Substitutions in a minibinder against an AIG2-like protein

The target is a gamma-glutamylcyclotransferase AIG2-like domain-containing protein from Novosphingobium.

Target sequence: MGQPLRFFFYGTLLDGGDNPVAQEVHRLLEPGSPASVRGALHALPDAAGWFPALVAGEGEVFGRVYTARPQFTGADLARLDAYEDFDPVRPATSLYLRREVALTGGGAAQAYLFNQPLPPGSRPIRSGDFRSWLRETGLAPFTGLREA

Starting binder sequence: MKTKEEILYEEMIEAVKDVKDKDEFIKVAKELLKNGGDIVYPLMLFNKFGLSIEERREIKEVWEEKQKQ

Predicted structure:
Amino acid sequence: MGQPLRFFFYGTLLDGGDNPVAQEVHRLLEPGSPASVRGALHALPDAAGWFPALVAGEGEVFGRVYTARPQFTGADLARLDAYEDFDPVRPATSLYLRREVALTGGGAAQAYLFNQPLPPGSRPIRSGDFRSWLRETGLAPFTGLREA
Amino acid sequence: MKTKEEILYEEMIEAVKDVKDKDEFIKVAKELLKNGGDIVYPLMLFNKFGLSIEERREIKEVWEEKQKQ
């Protein structure tokens, strides 16, 4: 019996939002708890809304840690990786990489780290808290899927 | 004064703002990469156009081939 996967989410994959990809994956995760990691956070603009980039840095980035339920499968992991554009066959051209990260309160979880140069229009989130940044700015987050 | 990277990013956003068809997006993204665009520009739009893993790899191969030059 292996240990279940744990995920640290800090942006559009947090529970309780309007992102349908996040809503679907949270059906396969236990309720989360507050957590943080070392790093720096930026907001990235996209035509479908803003989304966050966790990069290396000396700050603190706040989010939540979730444990996968027993029904979470490798296919569910692959769908989550595809949403973040993590391709384990082609990591250098992935938008995000999934890596194990240390949580500041102890323990570890899988997190999606931004894997490209920050594009023009990226804005630092000095608080390290993506949802607070959205509230303060009034900007819309990325919603996960293009409408047909 | 805008950098070359900023100009290319703005050109891609402008080129795709009216694109509704993922096949057209794939063509535009490949042309952008052939013309010196960075992979991050199309990567940020893959979910918007609902690209499959194979369609994403098709675009990524154009960029990877340029890196071998």
């Amino acid at each position: 019996m292996g240990q279940p996967l744990r995920f640290f989410f800090y942006g559009t994959l947090l529970d309780g939002g309007d992102n349908p990809v996040a809503q679907e994956v949270h059906r396969l995760l236990e309720p989360g708890s507050p957590a943080s990691v070392r790093g720096a956070l930026h907001a990235l603009p996209d035509a479908a809304g803003w989304f966050p980039a966790l990069v290396a840095g000396e700050g603190e980035v706040f989010g939540r840690v979730y444990t996968a339920r027993p029904q979470f499968t490798g296919a569910d992991l692959a769908r989550l990786d595809a949403y973040e554009d993590f391709d384990p066959v082609r990591p250098a051209t992935s938008l995000y990489l999934r890596r194990e990260v240390a949580l500041t309160g102890g323990g570890a979880a899988q997190a999606y780290l931004f894997n490209q140069p920050l594009p023009p229009g990226s804005r630092p989130i000095r608080s390290g808290d993506f949802r607070s940044w959205l509230r303060e700015t009034g900007l819309a987050p990325f919603t996960g899927l293009r409408e047909a | 004064m805008k950098t070359k990277e900023e100009i290319l990013y703005e050109e891609m956003i402008e080129a795709v703002k009216d694109v509704k068809d993922k096949d057209e997006f794939i063509k535009v993204a490949k042309e952008l990469l052939k013309n010196g665009g960075d992979i991050v520009y199309p990567l940020m739009l893959f979910n918007k156009f609902g690209l499959s893993i194979e369609e994403r790899r098709e675009i990524k191969e154009v960029w990877e081939e340029k890196q071998k030059q």

All structures and binding outcomes here are computed predictions, not measurements.

Problem. The starting binder is our template. What does Y9G, in its first helix, do?

Solution. Predicted binding is greatly reduced. Binder Tyr9 rests against target Pro120, and with glycine no reliable complex is predicted. Losing an aromatic ring against proline probably matters, and glycine may also loosen the helix.

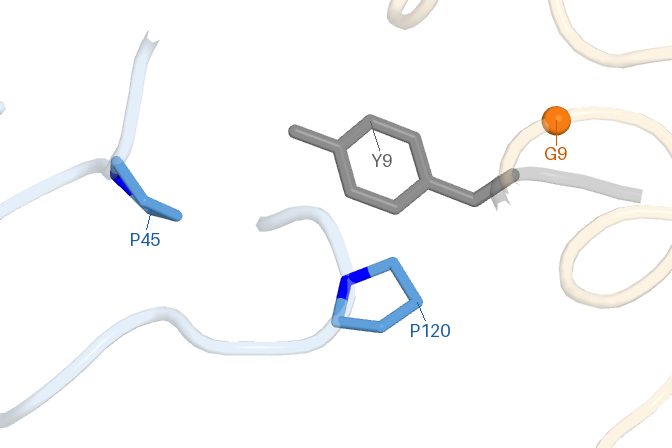
Y9G overlaid on the template's pose, with the old residue gray, the new one orange, and target Pro45 and Pro120 blue. Dashes in these pictures mark polar contacts in a single prediction; the text goes by what most predictions agree on, which may be fewer bonds.

Problem. How does R56Y, in the binder's fourth helix, fare?

Solution. It ranks far lower. Binder Arg56 forms a salt bridge with target Asp85 and a hydrogen bond to the backbone of target Ala82. Tyrosine lacks the positive charge, which may explain why this design cannot be placed with confidence.

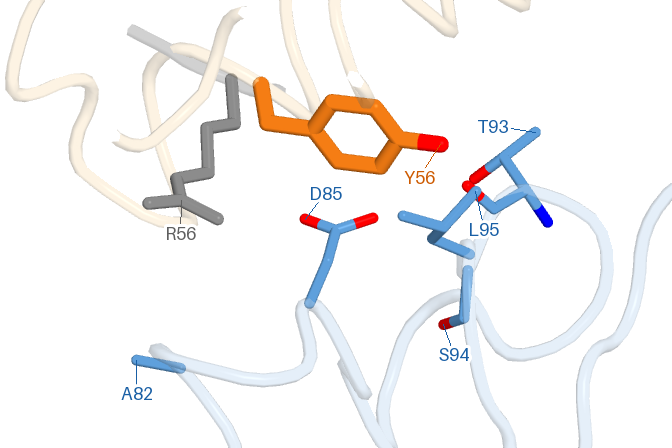
R56Y overlaid on the template's pose, near target Ala82, Asp85 and Leu95.

Problem. What about M44P, in the third helix?

Solution. The calculation disfavors it and settles on no clear binding mode. Binder Met44 lies against target Phe51, Leu95 and Pro119. Proline probably reaches this nonpolar patch poorly, and it tends to disrupt helices.

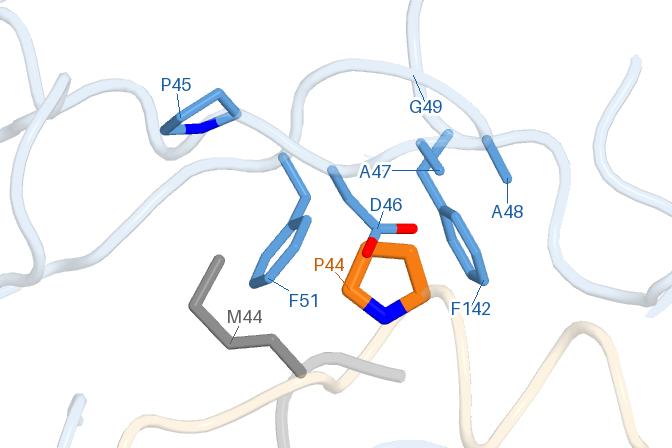
M44P overlaid on the template's pose, near target Asp46, Phe51 and Phe142.

Problem. What happens with M44V/K48E, both in that helix?

Solution. Predicted affinity is much lower, and the binder's placement is uncertain. Valine is shorter than methionine, while glutamate reverses the charge of binder Lys48, which lies against target Arg146. Either substitution, or both, could be responsible.

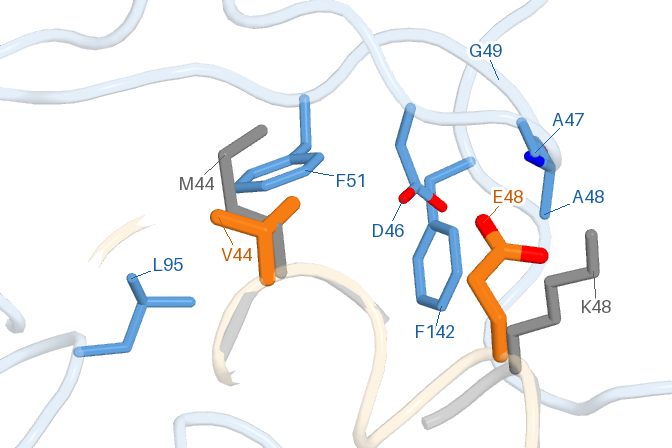
M44V/K48E overlaid on the template's pose, near target Ala48, Phe51 and Leu95.

Problem. How does V19W/K48Q, which alters a loop and the third helix, compare?

Solution. Predicted binding is essentially unchanged. Binder Trp19 grazes target Arg146, where valine had no consistent contact, and binder Gln48 gives up Arg146 to brush target Ala48. Both positions seem peripheral. The starting design remains the template.

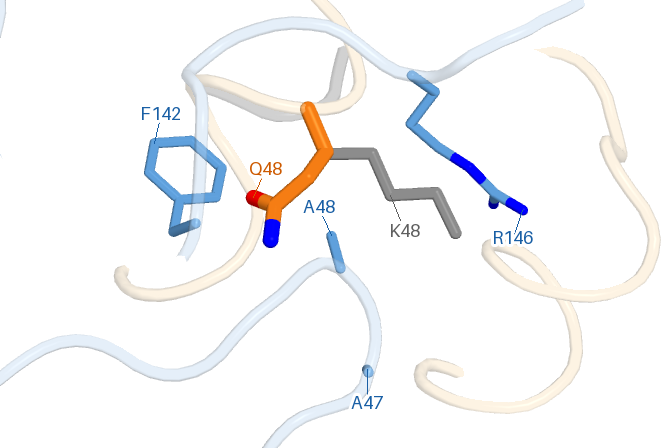
K48Q beside target Ala47, Ala48, Phe142 and Arg146.

Problem. What comes of I39L/P42I, in the third helix?

Solution. This design ranks far higher and becomes the template. Binder Ile39 only brushes target Gln116, whereas Leu39 settles against target Thr93. Binder Ile53 also gains contact with target Asp87. Position 42 makes no consistent contact either way, though removing proline may steady the helix. Neither substitution can be credited alone.

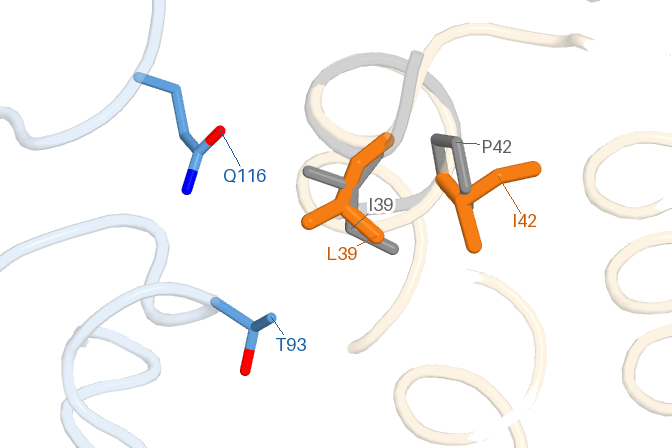
I39L/P42I with target Thr93 and Gln116.

Problem. What is the effect of E6D/K60M, in the first and fourth helices?

Solution. The pair is expected to hurt badly, and no dependable complex emerges. Binder Glu6 touches target Pro120. Binder Lys60 pairs with target Asp85 and lies against target Thr93, hydrogen bonding to its backbone. Methionine cannot replace those polar interactions, a plausible cause, although the shorter Asp6 may contribute.

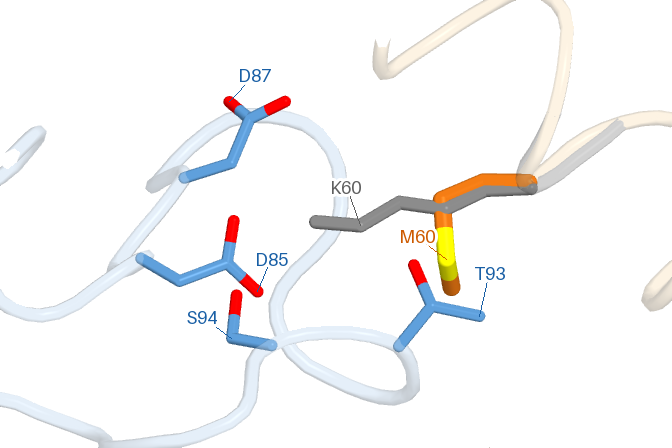
K60M overlaid on the template's pose, near target Asp85, Asp87 and Thr93.

Problem. Where does L43S, in the third helix, rank?

Solution. Far below the template. Binder Leu43 fits against target Leu95 and Gln116. Small, polar serine presumably leaves that surface uncovered, and the binder finds no convincing position.

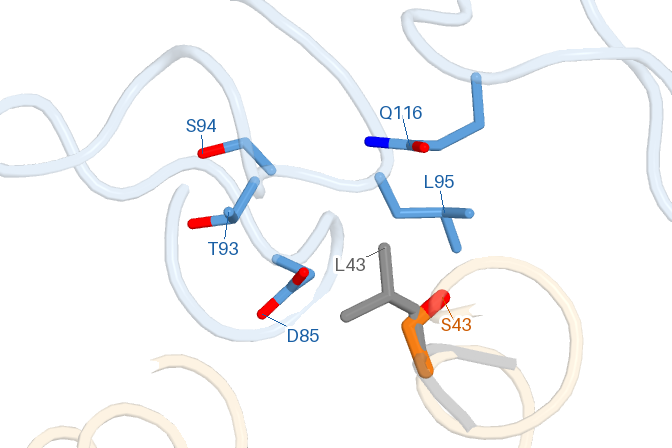
L43S overlaid on the template's pose, near target Leu95 and Gln116.

Problem. What does R56N do in the fourth helix?

Solution. Predicted affinity falls sharply, with no trustworthy pose. Asparagine can donate hydrogen bonds, but it is neutral and probably too short to link target Ala82 and Asp85 as arginine does.

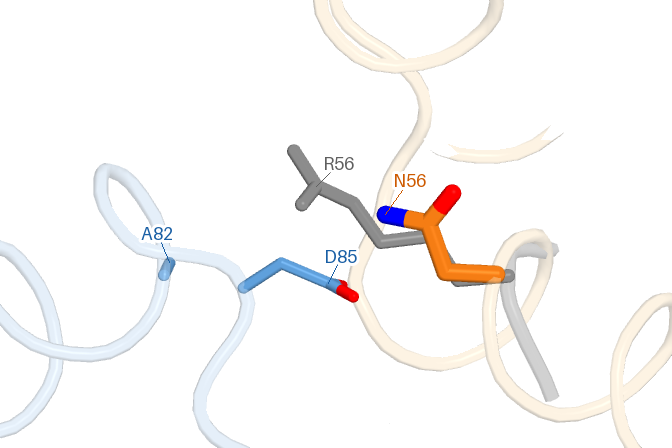
R56N overlaid on the template's pose, near target Ala82 and Asp85.

Problem. How does L43Y/E64F, spanning the third and fourth helices, turn out?

Solution. It is strongly disfavored by the calculation. The binder shifts, and its Tyr43 meets target Phe51, Asp85, Leu95 and Tyr96, with hydrogen bonds to target Asp46 and Tyr83. Binder Phe64 touches target Thr93 and Gln116 but loses glutamate's salt bridge to target Arg90. Binder Tyr9, Leu39 and Val40 also leave target Pro120, Thr93 and Gln116, respectively. The new contacts apparently fail to repay these losses.

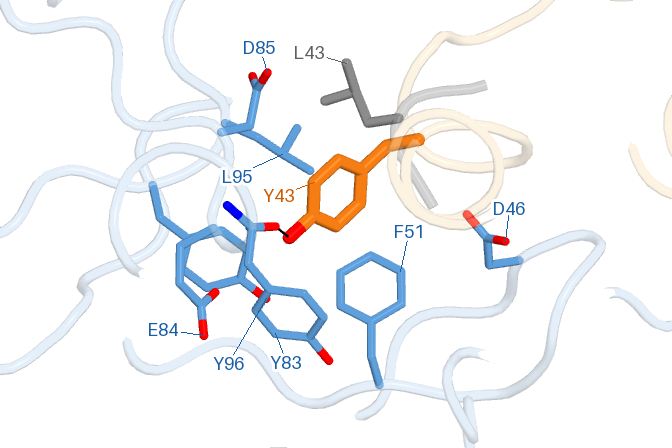
L43Y, with the template overlaid on the new pose, near target Asp46, Phe51, Tyr83 and Leu95.

Problem. And what of L43A?

Solution. Predicted binding is much reduced. The binder docks differently, with its Ala43 against target Ala82 instead of Leu95 and Gln116. Together with serine, this suggests that leucine's nonpolar bulk helps hold the original arrangement.

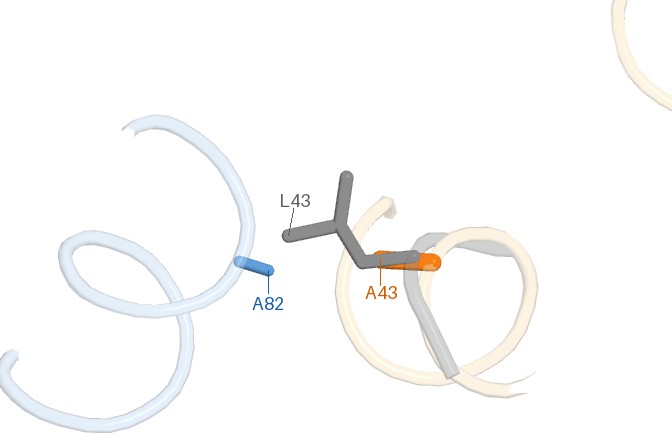
L43A, with the template overlaid on the new pose, beside target Ala82.

Problem. What follows from D38S, in the loop before the third helix?

Solution. Predicted binding is greatly improved, and Ser38 joins Leu39 and Ile42 in the template. Neither aspartate nor serine consistently touches the target, although binder Tyr9 gains contact with target Pro119. The contacts hardly explain so large a gain; removing a negative charge or adjusting the loop may act indirectly.

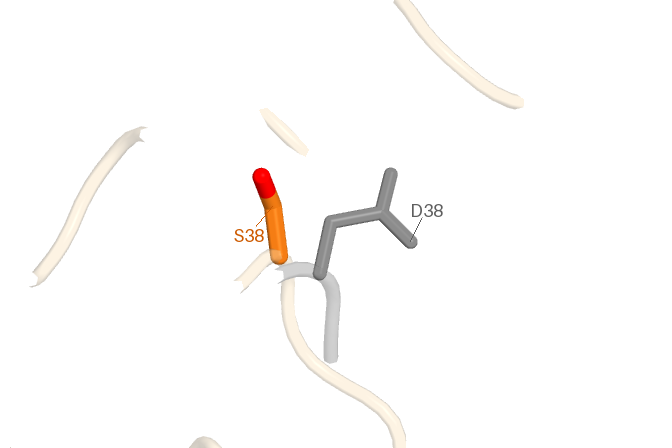
D38S, with no target residue close enough to be drawn.

Problem. How does N47T, in the third helix, compare?

Solution. It ranks about level with the template and is not kept. Binder Asn47 leans on target Tyr83 and hydrogen bonds to its backbone. Threonine retains the bond but loses the packing, at no evident cost.

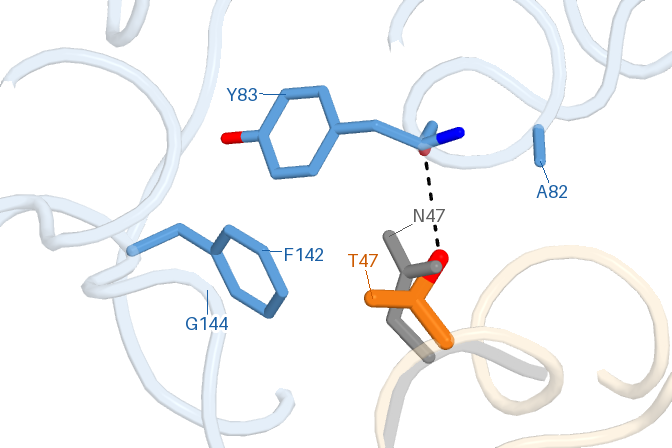
N47T beside target Ala82, Tyr83 and Phe142.

Problem. What if the substitution is N47V?

Solution. Predicted affinity again stays about the same, and Asn47 remains. Valine loses the hydrogen bond but nestles against target Tyr83 and Phe142, while binder Lys48 gains contact with target Arg146. Beside these aromatic rings, nonpolar contact seems a fair exchange for the bond.

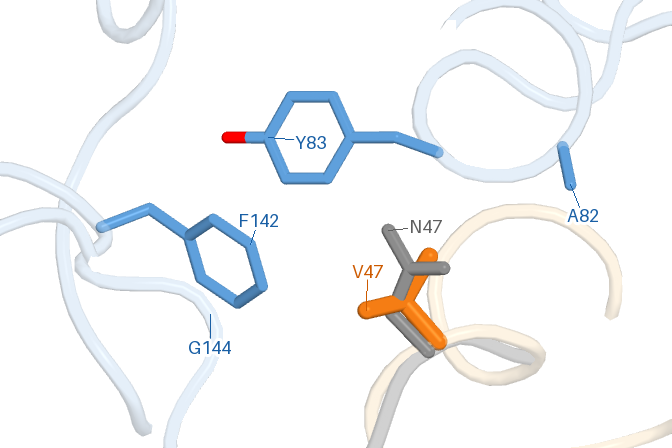
N47V beside target Ala82, Tyr83 and Phe142.

Problem. What does M44I/K60R do across the third and fourth helices?

Solution. The design ranks lower. Binder Ile44 keeps target Phe51 and Leu95 and adds target Asp46. Binder Arg60 preserves lysine's interactions, adding a hydrogen bond to target Thr93 and contact with target Arg90. Binder Arg57 moves off Arg90 and presses against target Asp87. These contacts do not clearly explain the decline, and neither substitution is tested alone.

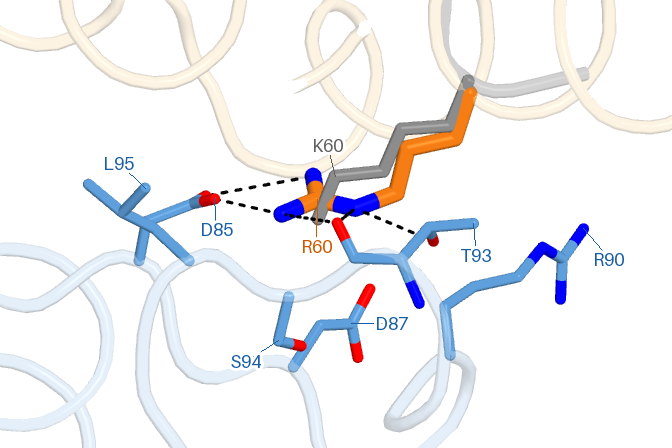
K60R among target Asp85, Asp87, Arg90 and Thr93.

Problem. How does R56L fare in the fourth helix?

Solution. It is expected to hurt considerably. Leucine touches target Asp85 but offers neither the salt bridge nor the hydrogen bond to target Ala82. Binder Asn47 gains target Phe142, but binder Glu6 loses target Pro120, and binder Tyr9 and Val40 lose target Pro119. As with tyrosine and asparagine, a neutral side chain seems unable to do arginine's job.

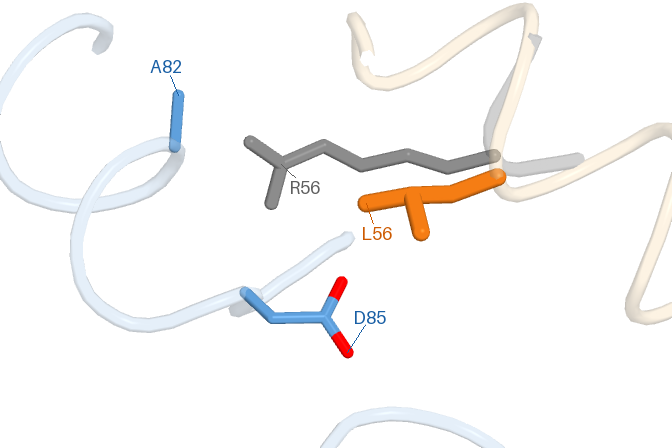
R56L beside target Ala82 and Asp85.

The best design overall carries D38S/I39L/P42I and ranks far higher than the start, with a confidently predicted interface.

Final sequence: MKTKEEILYEEMIEAVKDVKDKDEFIKVAKELLKNGGSLVYILMLFNKFGLSIEERREIKEVWEEKQKQ

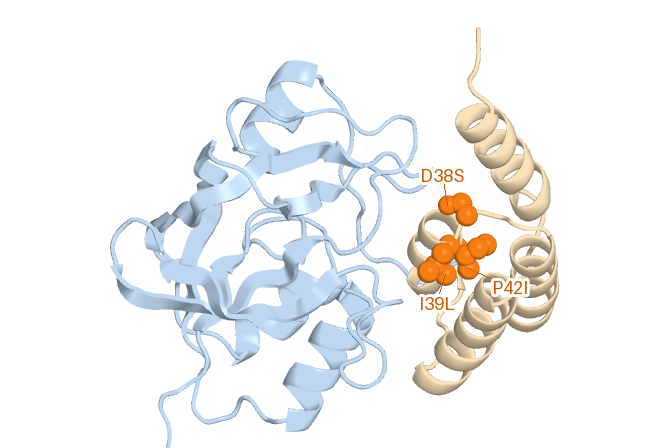
The final complex, with the target pale blue, the binder pale orange, and the side chains changed by D38S/I39L/P42I as orange spheres.

What, then, does this target want? The predictions favor long, positive side chains facing target Asp85, supplied by binder Arg56 and Lys60, which also hydrogen bond to the target's backbone. The evidence is strongest for Arg56. Nearby, binder Arg57 pairs with target Asp87, and binder Glu61 and Glu64 with target Arg90.

They also favor well-fitted nonpolar contacts: binder Leu43 against target Leu95 and Gln116, binder Met44 against target Phe51 and Leu95, and the ring of binder Tyr9 against target Pro119 and Pro120. Around the start of the binder's third helix, Ser38 and the Leu39 and Ile42 pair are preferred, although only Leu39 steadily touches the target. Binder position 47 accepts asparagine, threonine or valine.

The calculation argues against neutral residues at binder position 56, small ones at 43, glycine at 9 and proline at 44. It also disfavors the aromatic pair at 43 and 64, which gains local contacts while the binder loses its established ones.